# Redesigning an antibody against a nucleotidyltransferase domain

The starting design is an antibody Fv that sits on its target mainly through the heavy chain. That target is a polymerase beta nucleotidyltransferase domain-containing protein from Desulfobacteraceae.

Target sequence: MPLTFGFHMDSTLNDLKQYLLRDHNTCFALIFGSHASGHARHNSDLDLALWFRDPPQGLALLDMINTLSNISQKEVDLVALNSASAFLRHQIIKEGIRFLIKDSVSYRQFREKTMIDYDIYKHLTGLHSND

Starting design: VH: QVQLVQSGAEVKKPGASVKVSCKVSGYTSIGYSLHWVRQAPGKGLEWMGGFDADIDKLIYAQKFQGRVTMTEDTSTDTAYMELSSLRSEDTAVYYCATTVQRAGSESLLDPWGRGTLVTVSS VL: QSALTQPPSASGSPGQSVTISCTGTSSNIGGDSDVSWYQQHPGKAPKLMIYEDSKRASGVPDRFSGSKSGNTASLTVSGLQAEDEADYYCSSYDDYDRIVVFGTGTKVTVL

The predicted pose of the binder on its target:
């Protein structure tokens, strides 16, 4: 019987975690939105953010979303962190939950770069807003 | 909001085992993990083990490897720590504590249980 | 199994400041792992005071502050009050061993 640590992880989220553990293209995964905040309803979308070794595009991205939606039994809103804006990356770090971190070096570099990029975003936006 | 209720104090003989429980309530999101920490009288905090959700693995501190087993019963939201082959130096208060795997933080234990005193005496 | 090094004690008069050091290695604090600080009064469970090096936990007065540089983190208690007399522990994640490590503990005495 598998041990379930992470309190009230539904079985489809666990199936998703096991899928991503086996997927070599996923370096780390974060959950954000209502599932991370504790406000998810039974039909809430799953907001999932992934960092890829080789980010999927076009049809491959659609296939990935469909696969993840089928496994989780939820409508998945997928963010590819590799190309996400500094603002979005920062919000996901601020409010998100670590779901899976297979490559800790990539995750640290992502956090560090996001802090830098967000500081630049704030500086530029603050200067514009003050004008 | 998260609350941890631990089992009562125990007195054991050397060579016996002890199983401490920690019932978790009040959580509303995913991402909570449980850790166990002990403190001998007059001594510091000693991490015994916990769930590393980043790699989906339960990790035991090397000192306790082979003597400790940590389990969870999801039907009762209760975690257990079992320590075998008890010695007098295992006399300590045993705490459970939780962490939320927030994307922006590590090594954050909050809240803590009140502790369970385990006394090992002949 | 490694521990973070703290001085065994520190003291100050009411209104003064005390600073507690917490020294680790490149596999924990020096590897840019977050530092947390816990306060423990006698007979009580530890209470989170500082997380992510310098952020105060909810309800913690702003006279508690944390910082980190290199292998060393610091907790400063300014405007020292009688209730600040307690044991203080730092904590960090060790990437090499994948464990949580605690500091050796510092007893703060208010004179």
């Amino acid at each position: 019987m598998p041990l379930t640590f992470g309190f009230h992880m539904d079985s489809t989220l666990n199936d998703l975690k096991q899928y991503l553990l086996r997927d070599h293209n996923t370096c780390f995964a974060l959950i954000f939105g209502s599932h991370a905040s504790g406000h998810a309803r039974h039909n809430s979308d799953l907001d999932l953010a992934l960092w890829f070794r080789d980010p999927p595009q076009g049809l491959a991205l659609l296939d990935m979303i469909n696969t993840l939606s089928n496994i989780s039994q939820k409508e998945v809103d997928l963010v590819a962190l590799n190309s996400a804006s500094a603002f979005l990356r920062h919000q996901i770090i601020k409010e998100g939950i670590r779901f899976l971190i297979k490559d800790s070096v990539s995750y640290r570099q992502f956090r560090e770069k996001t802090m830098i990029d967000y500081d630049i975003y704030k500086h530029l936006t603050g200067l514009h807003s003050n004008d | 909001q998260v609350q941890l209720v631990q089992s009562g104090a125990e007195v054991k003989k050397p060579g016996a085992s002890v199983k401490v429980s920690c019932k978790v309530s009040g959580y509303t999101s995913i991402g909570y993990s449980l850790h166990w920490v002990r403190q001998a009288p007059g001594k510091g905090l000693e991490w015994m083990g916990g769930f590393d959700a980043d790699i989906d693995k339960l990790i035991y501190a090397q000192k306790f490897q082979g003597r400790v087993t940590m389990t969870e019963d999801t039907s009762t939201d209760t975690a257990y720590m079992e320590l075998s082959s008890l010695r007098s130096e295992d006399t300590a208060v045993y705490y459970c504590a939780t962490t939320v795997q927030r994307a922006g933080s590590e090594s954050l234990l909050d809240p803590w249980g009140r502790g369970t005193l385990v006394t090992v005496s002949s | 199994q490694s521990a973070l090094t703290q001085p065994p004690s520190a003291s100050g008069s009411p209104g003064q400041s005390v600073t507690i050091s917490c020294t680790g290695t490149s596999s924990n604090i020096g590897g840019d792992s977050d530092v947390s600080w816990y306060q423990q009064h006698p007979g009580k469970a530890p209470k989170l005071m500082i997380y992510e090096d310098s952020k105060r936990a909810s309800g913690v007065p702003d006279r508690f502050s944390g910082s980190k540089s290199g292998n060393t983190a610091s907790l400063t208690v300014s405007g020292l009050q009688a209730e600040d007399e307690a044991d203080y522990y730092c904590s960090s994640y060790d990437d090499y061993d994948r464990i949580v490590v605690f500091g050796t503990g510092t007893k703060v005495t208010v004179l």

Every structure here is predicted, and every outcome is computed from those structures rather than measured. Residues are numbered sequentially along each chain.

Heavy-chain CDR-H3 runs along target G96 to R98, while CDR-H2 reaches target K17, R98 and I101. CDR-H1 and the nearby framework meet the target's N-terminal loop, and light-chain aspartates pair with target R108 and R111. Each step mutates the best design so far, the incumbent, and is compared with it.

## 1. Heavy-chain S105D

Q: What does heavy-chain S105D do in CDR-H3?

A: The predicted effect is neutral, and the incumbent stays. Aspartate keeps serine's backbone hydrogen bond to target R98, but its charge earns no salt bridge.

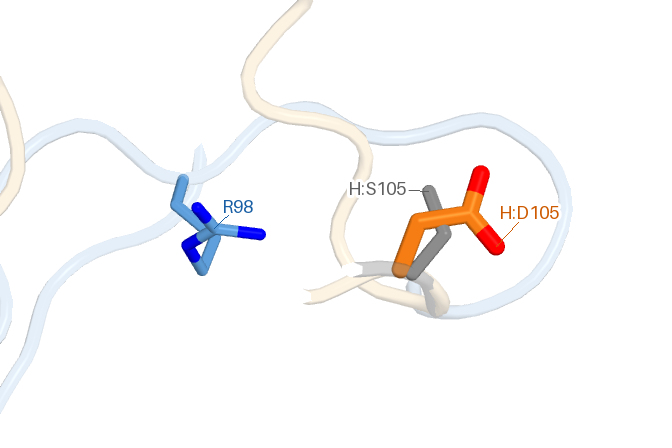
Heavy-chain S105D beside target R98, with the old side chain gray, the new one orange and the target blue. Here and below, any dashes link polar atoms that lie close in one sampled model; only those that persist from model to model count as bonds in the text.

## 2. Heavy-chain E106Q, light-chain D32R

Q: How do heavy-chain E106Q and light-chain D32R fare?

A: Predicted stability is about the same, so neither is kept. In CDR-L1, arginine turns a like-charge encounter with target E112 into a salt bridge. In CDR-H3, glutamine rests against target R98 but gives up the bridge to R111. Gain and loss may cancel.

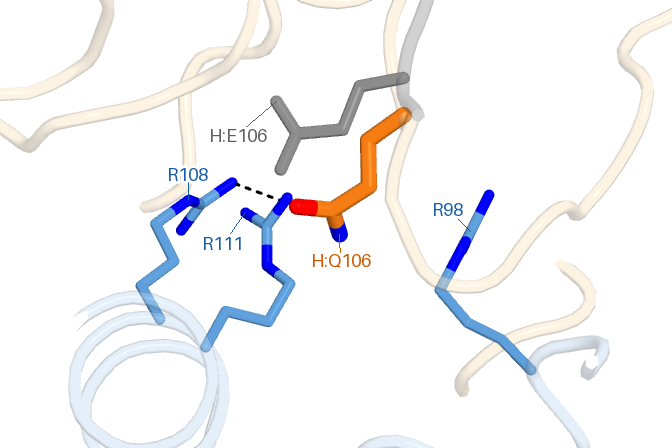
Heavy-chain E106Q with target R98, R108 and R111.

## 3. Heavy-chain D54N/Q101N

Q: What follows from heavy-chain D54N/Q101N?

A: The pair is predicted to destabilize the complex strongly and is dropped. Heavy-chain N54, in CDR-H2, still holds target I101 but loses the salt bridge and packing with R98. Heavy-chain N101 keeps its contacts with that arginine and adds a hydrogen bond, making the lost charge the likelier culprit.

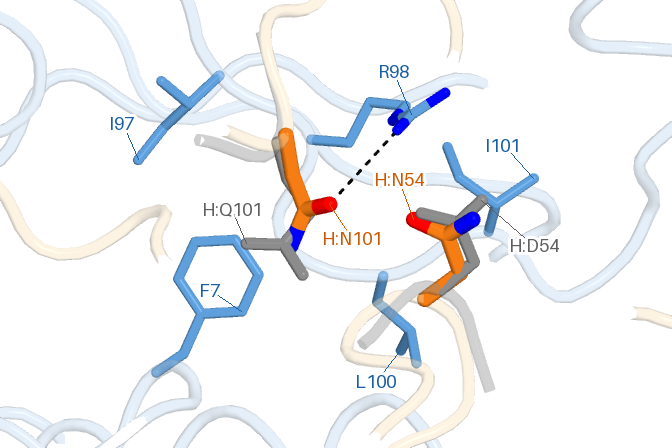
Heavy-chain D54N/Q101N with target I97, R98 and I101.

## 4. Heavy-chain R102I/A103T

Q: How does CDR-H3 respond to heavy-chain R102I/A103T?

A: The predicted effect is negative, so the incumbent stands. Isoleucine preserves the backbone hydrogen bond to target R98. Threonine still bonds to target G96, but loses alanine's backbone-to-backbone pairing there and its contacts with target L30 and Y107. A branched side chain may fit poorly here.

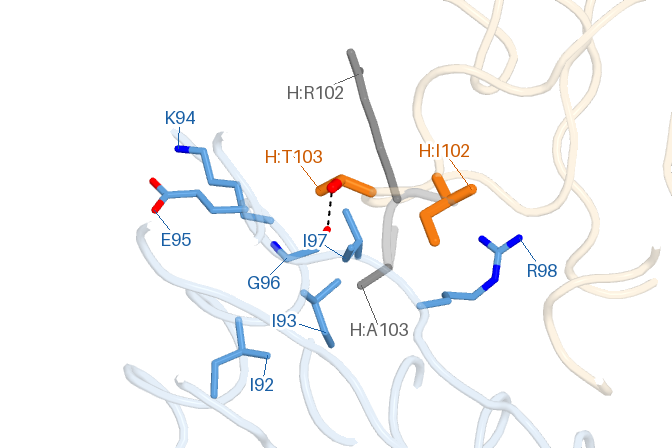
Heavy-chain R102I/A103T with target I93, G96 and R98.

## 5. Heavy-chain S29W/D54I

Q: What happens with heavy-chain S29W/D54I?

A: The predicted effect is strongly negative, and both are discarded. The CDR-H1 serine only grazed the target, whereas the aspartate held target R98 and I101. Removing the aspartate is a plausible cause, but the mutant cannot be placed reliably, so its contacts are unknown.

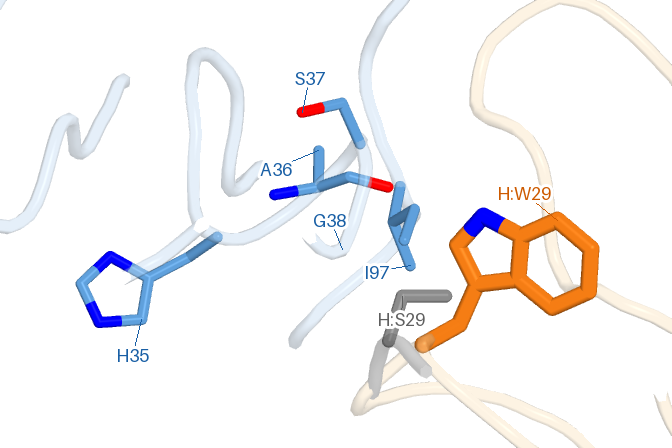
Heavy-chain S29W with target H35 to G38.

## 6. Heavy-chain T28V/D56R

Q: Where does heavy-chain T28V/D56R lead?

A: It is predicted to destabilize the complex and is not kept. Valine gains contact with target H8. Arginine still touches target L21 but loses aspartate's salt bridge to K17 and hydrogen bond to Q18. A positive charge probably sits badly near that lysine.

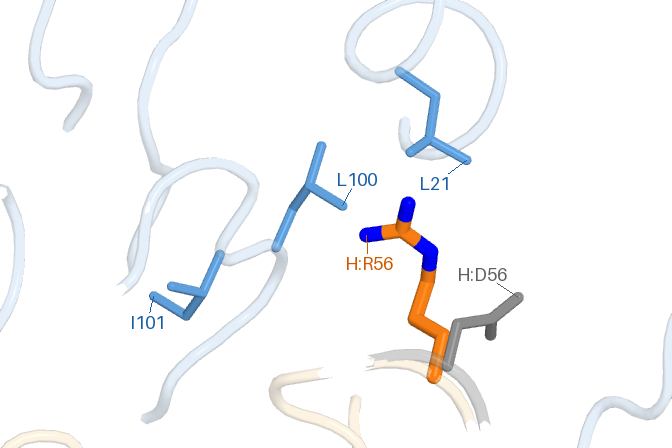
Heavy-chain D56R with target L21, L100 and I101, the old binder overlaid on the new pose.

## 7. Heavy-chain G104E

Q: What does heavy-chain G104E bring to CDR-H3?

A: It is predicted to stabilize the complex, giving a new incumbent. Glutamate retains glycine's backbone hydrogen bond to target R111, and adds packing and a backbone pairing with target I93. It forms no salt bridge, so the benefit may come from fit more than charge.

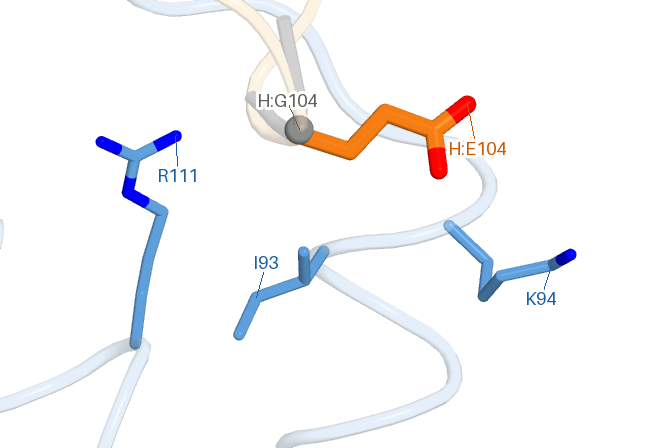
Heavy-chain G104E with target I93, K94 and R111.

## 8. Heavy-chain V100S, light-chain D95E

Q: What about heavy-chain V100S with light-chain D95E?

A: The predicted effect is positive, and both carry forward. Valine had no stable contact, whereas serine makes a backbone hydrogen bond to target R98, and neighboring heavy-chain Q101 gains a bond there too. The CDR-L3 mutation loses a salt bridge to target R108, so serine seems the likelier contributor, though it is not tested alone.

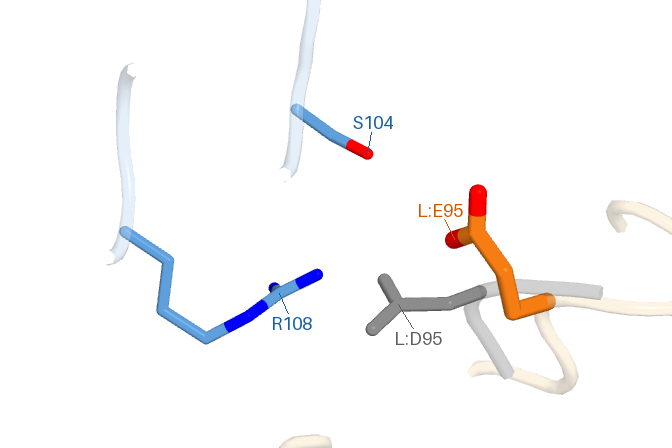
Light-chain D95E with target S104 and R108.

## 9. Heavy-chain G31N/E106Y

Q: How does heavy-chain G31N/E106Y compare?

A: The prediction hardly moves, and the incumbent remains. Both positions previously just brushed the target. Now asparagine hydrogen-bonds to target K17 and the R98 backbone, while tyrosine lies against target Y107, R108 and R111. These contacts do not explain the flat result.

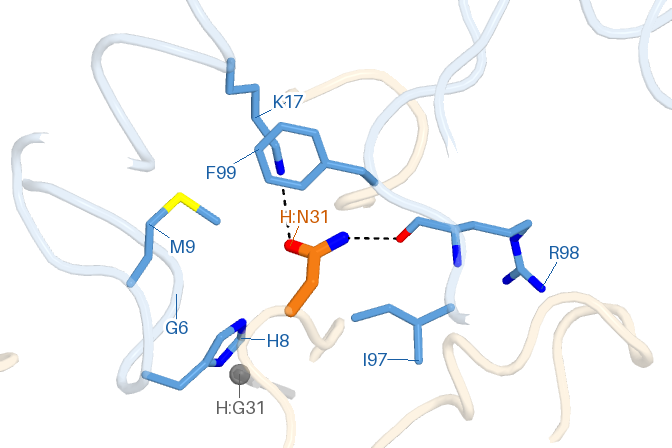
Heavy-chain G31N with target K17, R98 and F99.

## 10. Heavy-chain G31Q/I55Y/S105D

Q: What comes of heavy-chain G31Q/I55Y/S105D?

A: The predicted effect is neutral, and none is retained. Glutamine reaches target M9, K17, R98 and F99, tyrosine stays as peripheral as isoleucine was, and aspartate keeps the backbone bond to target R98. Again, extra CDR-H1 contacts come without a net gain.

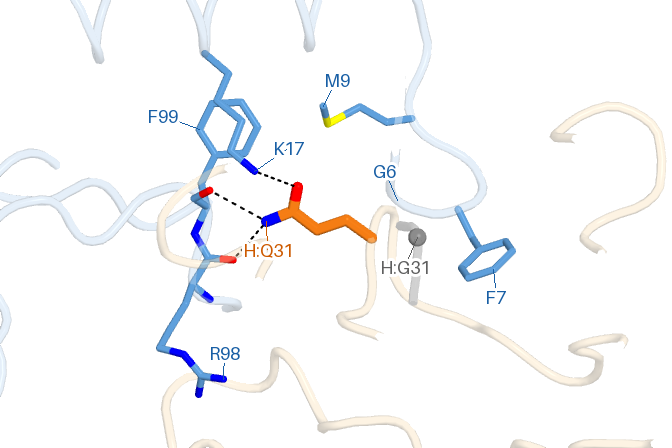
Heavy-chain G31Q with target M9, K17, R98 and F99.

## 11. Heavy-chain E106Y, light-chain D32Y/E95D

Q: What if heavy-chain E106Y joins light-chain D32Y/E95D?

A: The combination is predicted to stabilize the complex and becomes the incumbent. Heavy-chain Y106 replaces a glancing contact with a hydrogen bond to target R98 and packing against R98 and Y107. Light-chain Y32 extends its position's contact from target R108 to Y107 and R111, while restored light-chain D95 regains its bridge to target R108. Aromatic rings suit arginine's flat charged group, but no single mutation can claim the gain.

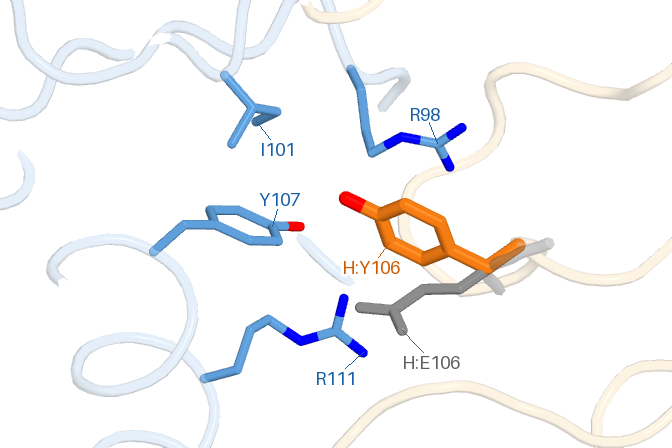
Heavy-chain E106Y with target R98, Y107 and R111.

## 12. Heavy-chain Y106P, light-chain Y96K

Q: How do heavy-chain Y106P and light-chain Y96K play out?

A: Their predicted effect is negative, and both are dropped. Proline only skims target R98, losing tyrosine's hydrogen bond and packing. Lysine loses the other tyrosine's contact with target R108, perhaps through charge repulsion.

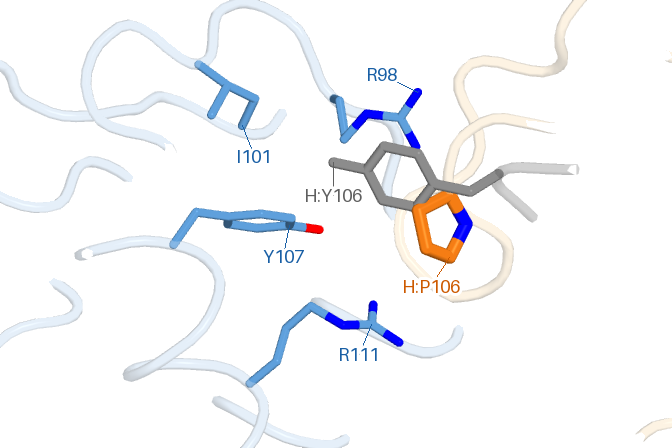
Heavy-chain Y106P with target R98, Y107 and R111.

## 13. Heavy-chain D54E

Q: What does heavy-chain D54E change?

A: It is predicted to destabilize the complex strongly, so aspartate stays. Glutamate keeps the salt bridge to target R98 and the backbone pairing with I101, so its own contacts do not explain the drop. Its extra length may disturb CDR-H3, where contacts shift and heavy-chain Q101 loses a hydrogen bond to target R98.

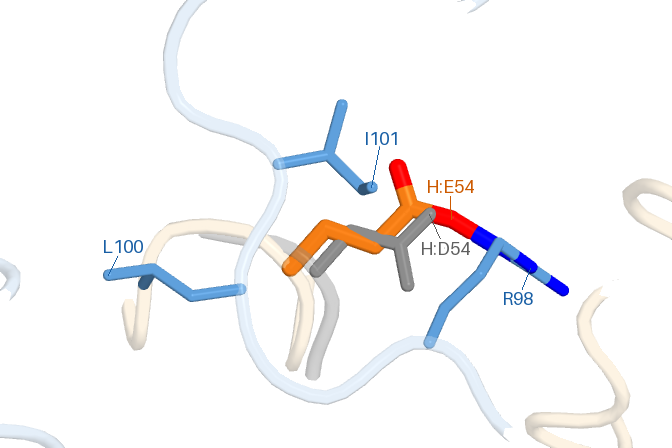
Heavy-chain D54E with target R98, L100 and I101.

## 14. Heavy-chain I30Y

Q: What does heavy-chain I30Y do in CDR-H1?

A: Predicted stability is essentially unchanged, and the incumbent holds. Tyrosine keeps target I97, trades M9 for L13 and I31, and hydrogen-bonds to target H35. This patch appears to accept either side chain.

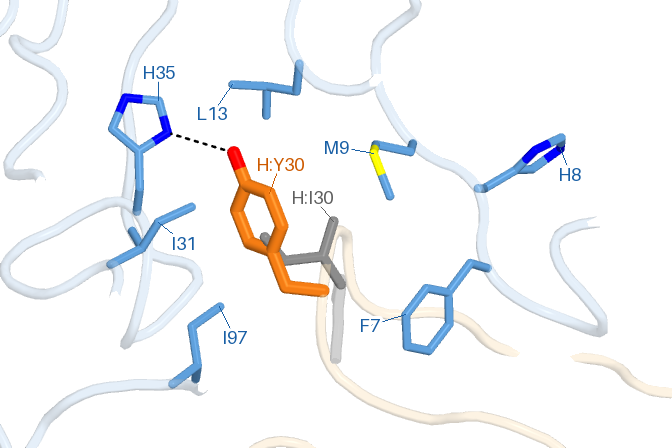
Heavy-chain I30Y with target L13, I31, H35 and I97.

## What this target wants

The best design comes from step 11 and carries heavy-chain V100S/G104E/E106Y and light-chain D32Y. Its predicted binding is far better than the starting design's, and its interface is modelled with confidence.

Final design: VH: QVQLVQSGAEVKKPGASVKVSCKVSGYTSIGYSLHWVRQAPGKGLEWMGGFDADIDKLIYAQKFQGRVTMTEDTSTDTAYMELSSLRSEDTAVYYCATTSQRAESYSLLDPWGRGTLVTVSS VL: QSALTQPPSASGSPGQSVTISCTGTSSNIGGYSDVSWYQQHPGKAPKLMIYEDSKRASGVPDRFSGSKSGNTASLTVSGLQAEDEADYYCSSYDDYDRIVVFGTGTKVTVL

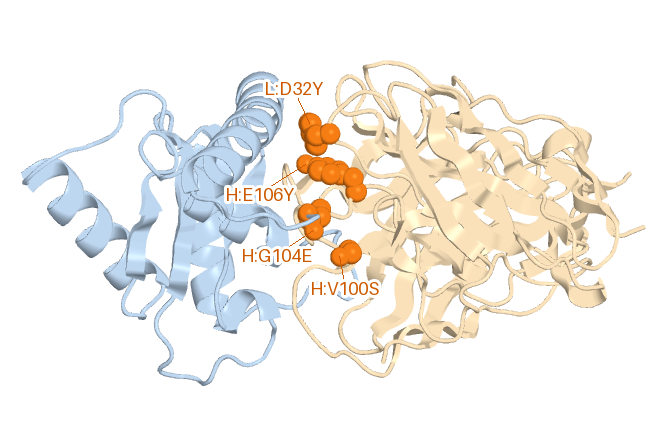
The final complex, with the target pale blue, the binder pale orange and side chains that differ from the start as orange spheres.

The predictions favor a binder built around target R98. Heavy-chain D54 supplies a short acidic partner, and even glutamate is a poor substitute. CDR-H3 adds backbone hydrogen bonds, with small heavy-chain S100 and A103, while heavy-chain E104 rests against target I93 and K94.

Around target R98, Y107, R108 and R111, the favored combination is tyrosines (heavy-chain Y106, light-chain Y32 and Y96) plus acidic light-chain D95.

The clearest thing to avoid is replacing heavy-chain D54. Paired mutations also argue, less directly, against heavy-chain D56R, A103T and Y106P, and light-chain Y96K. Designs that enlarge heavy-chain I30 or G31 make new contacts without a predicted benefit.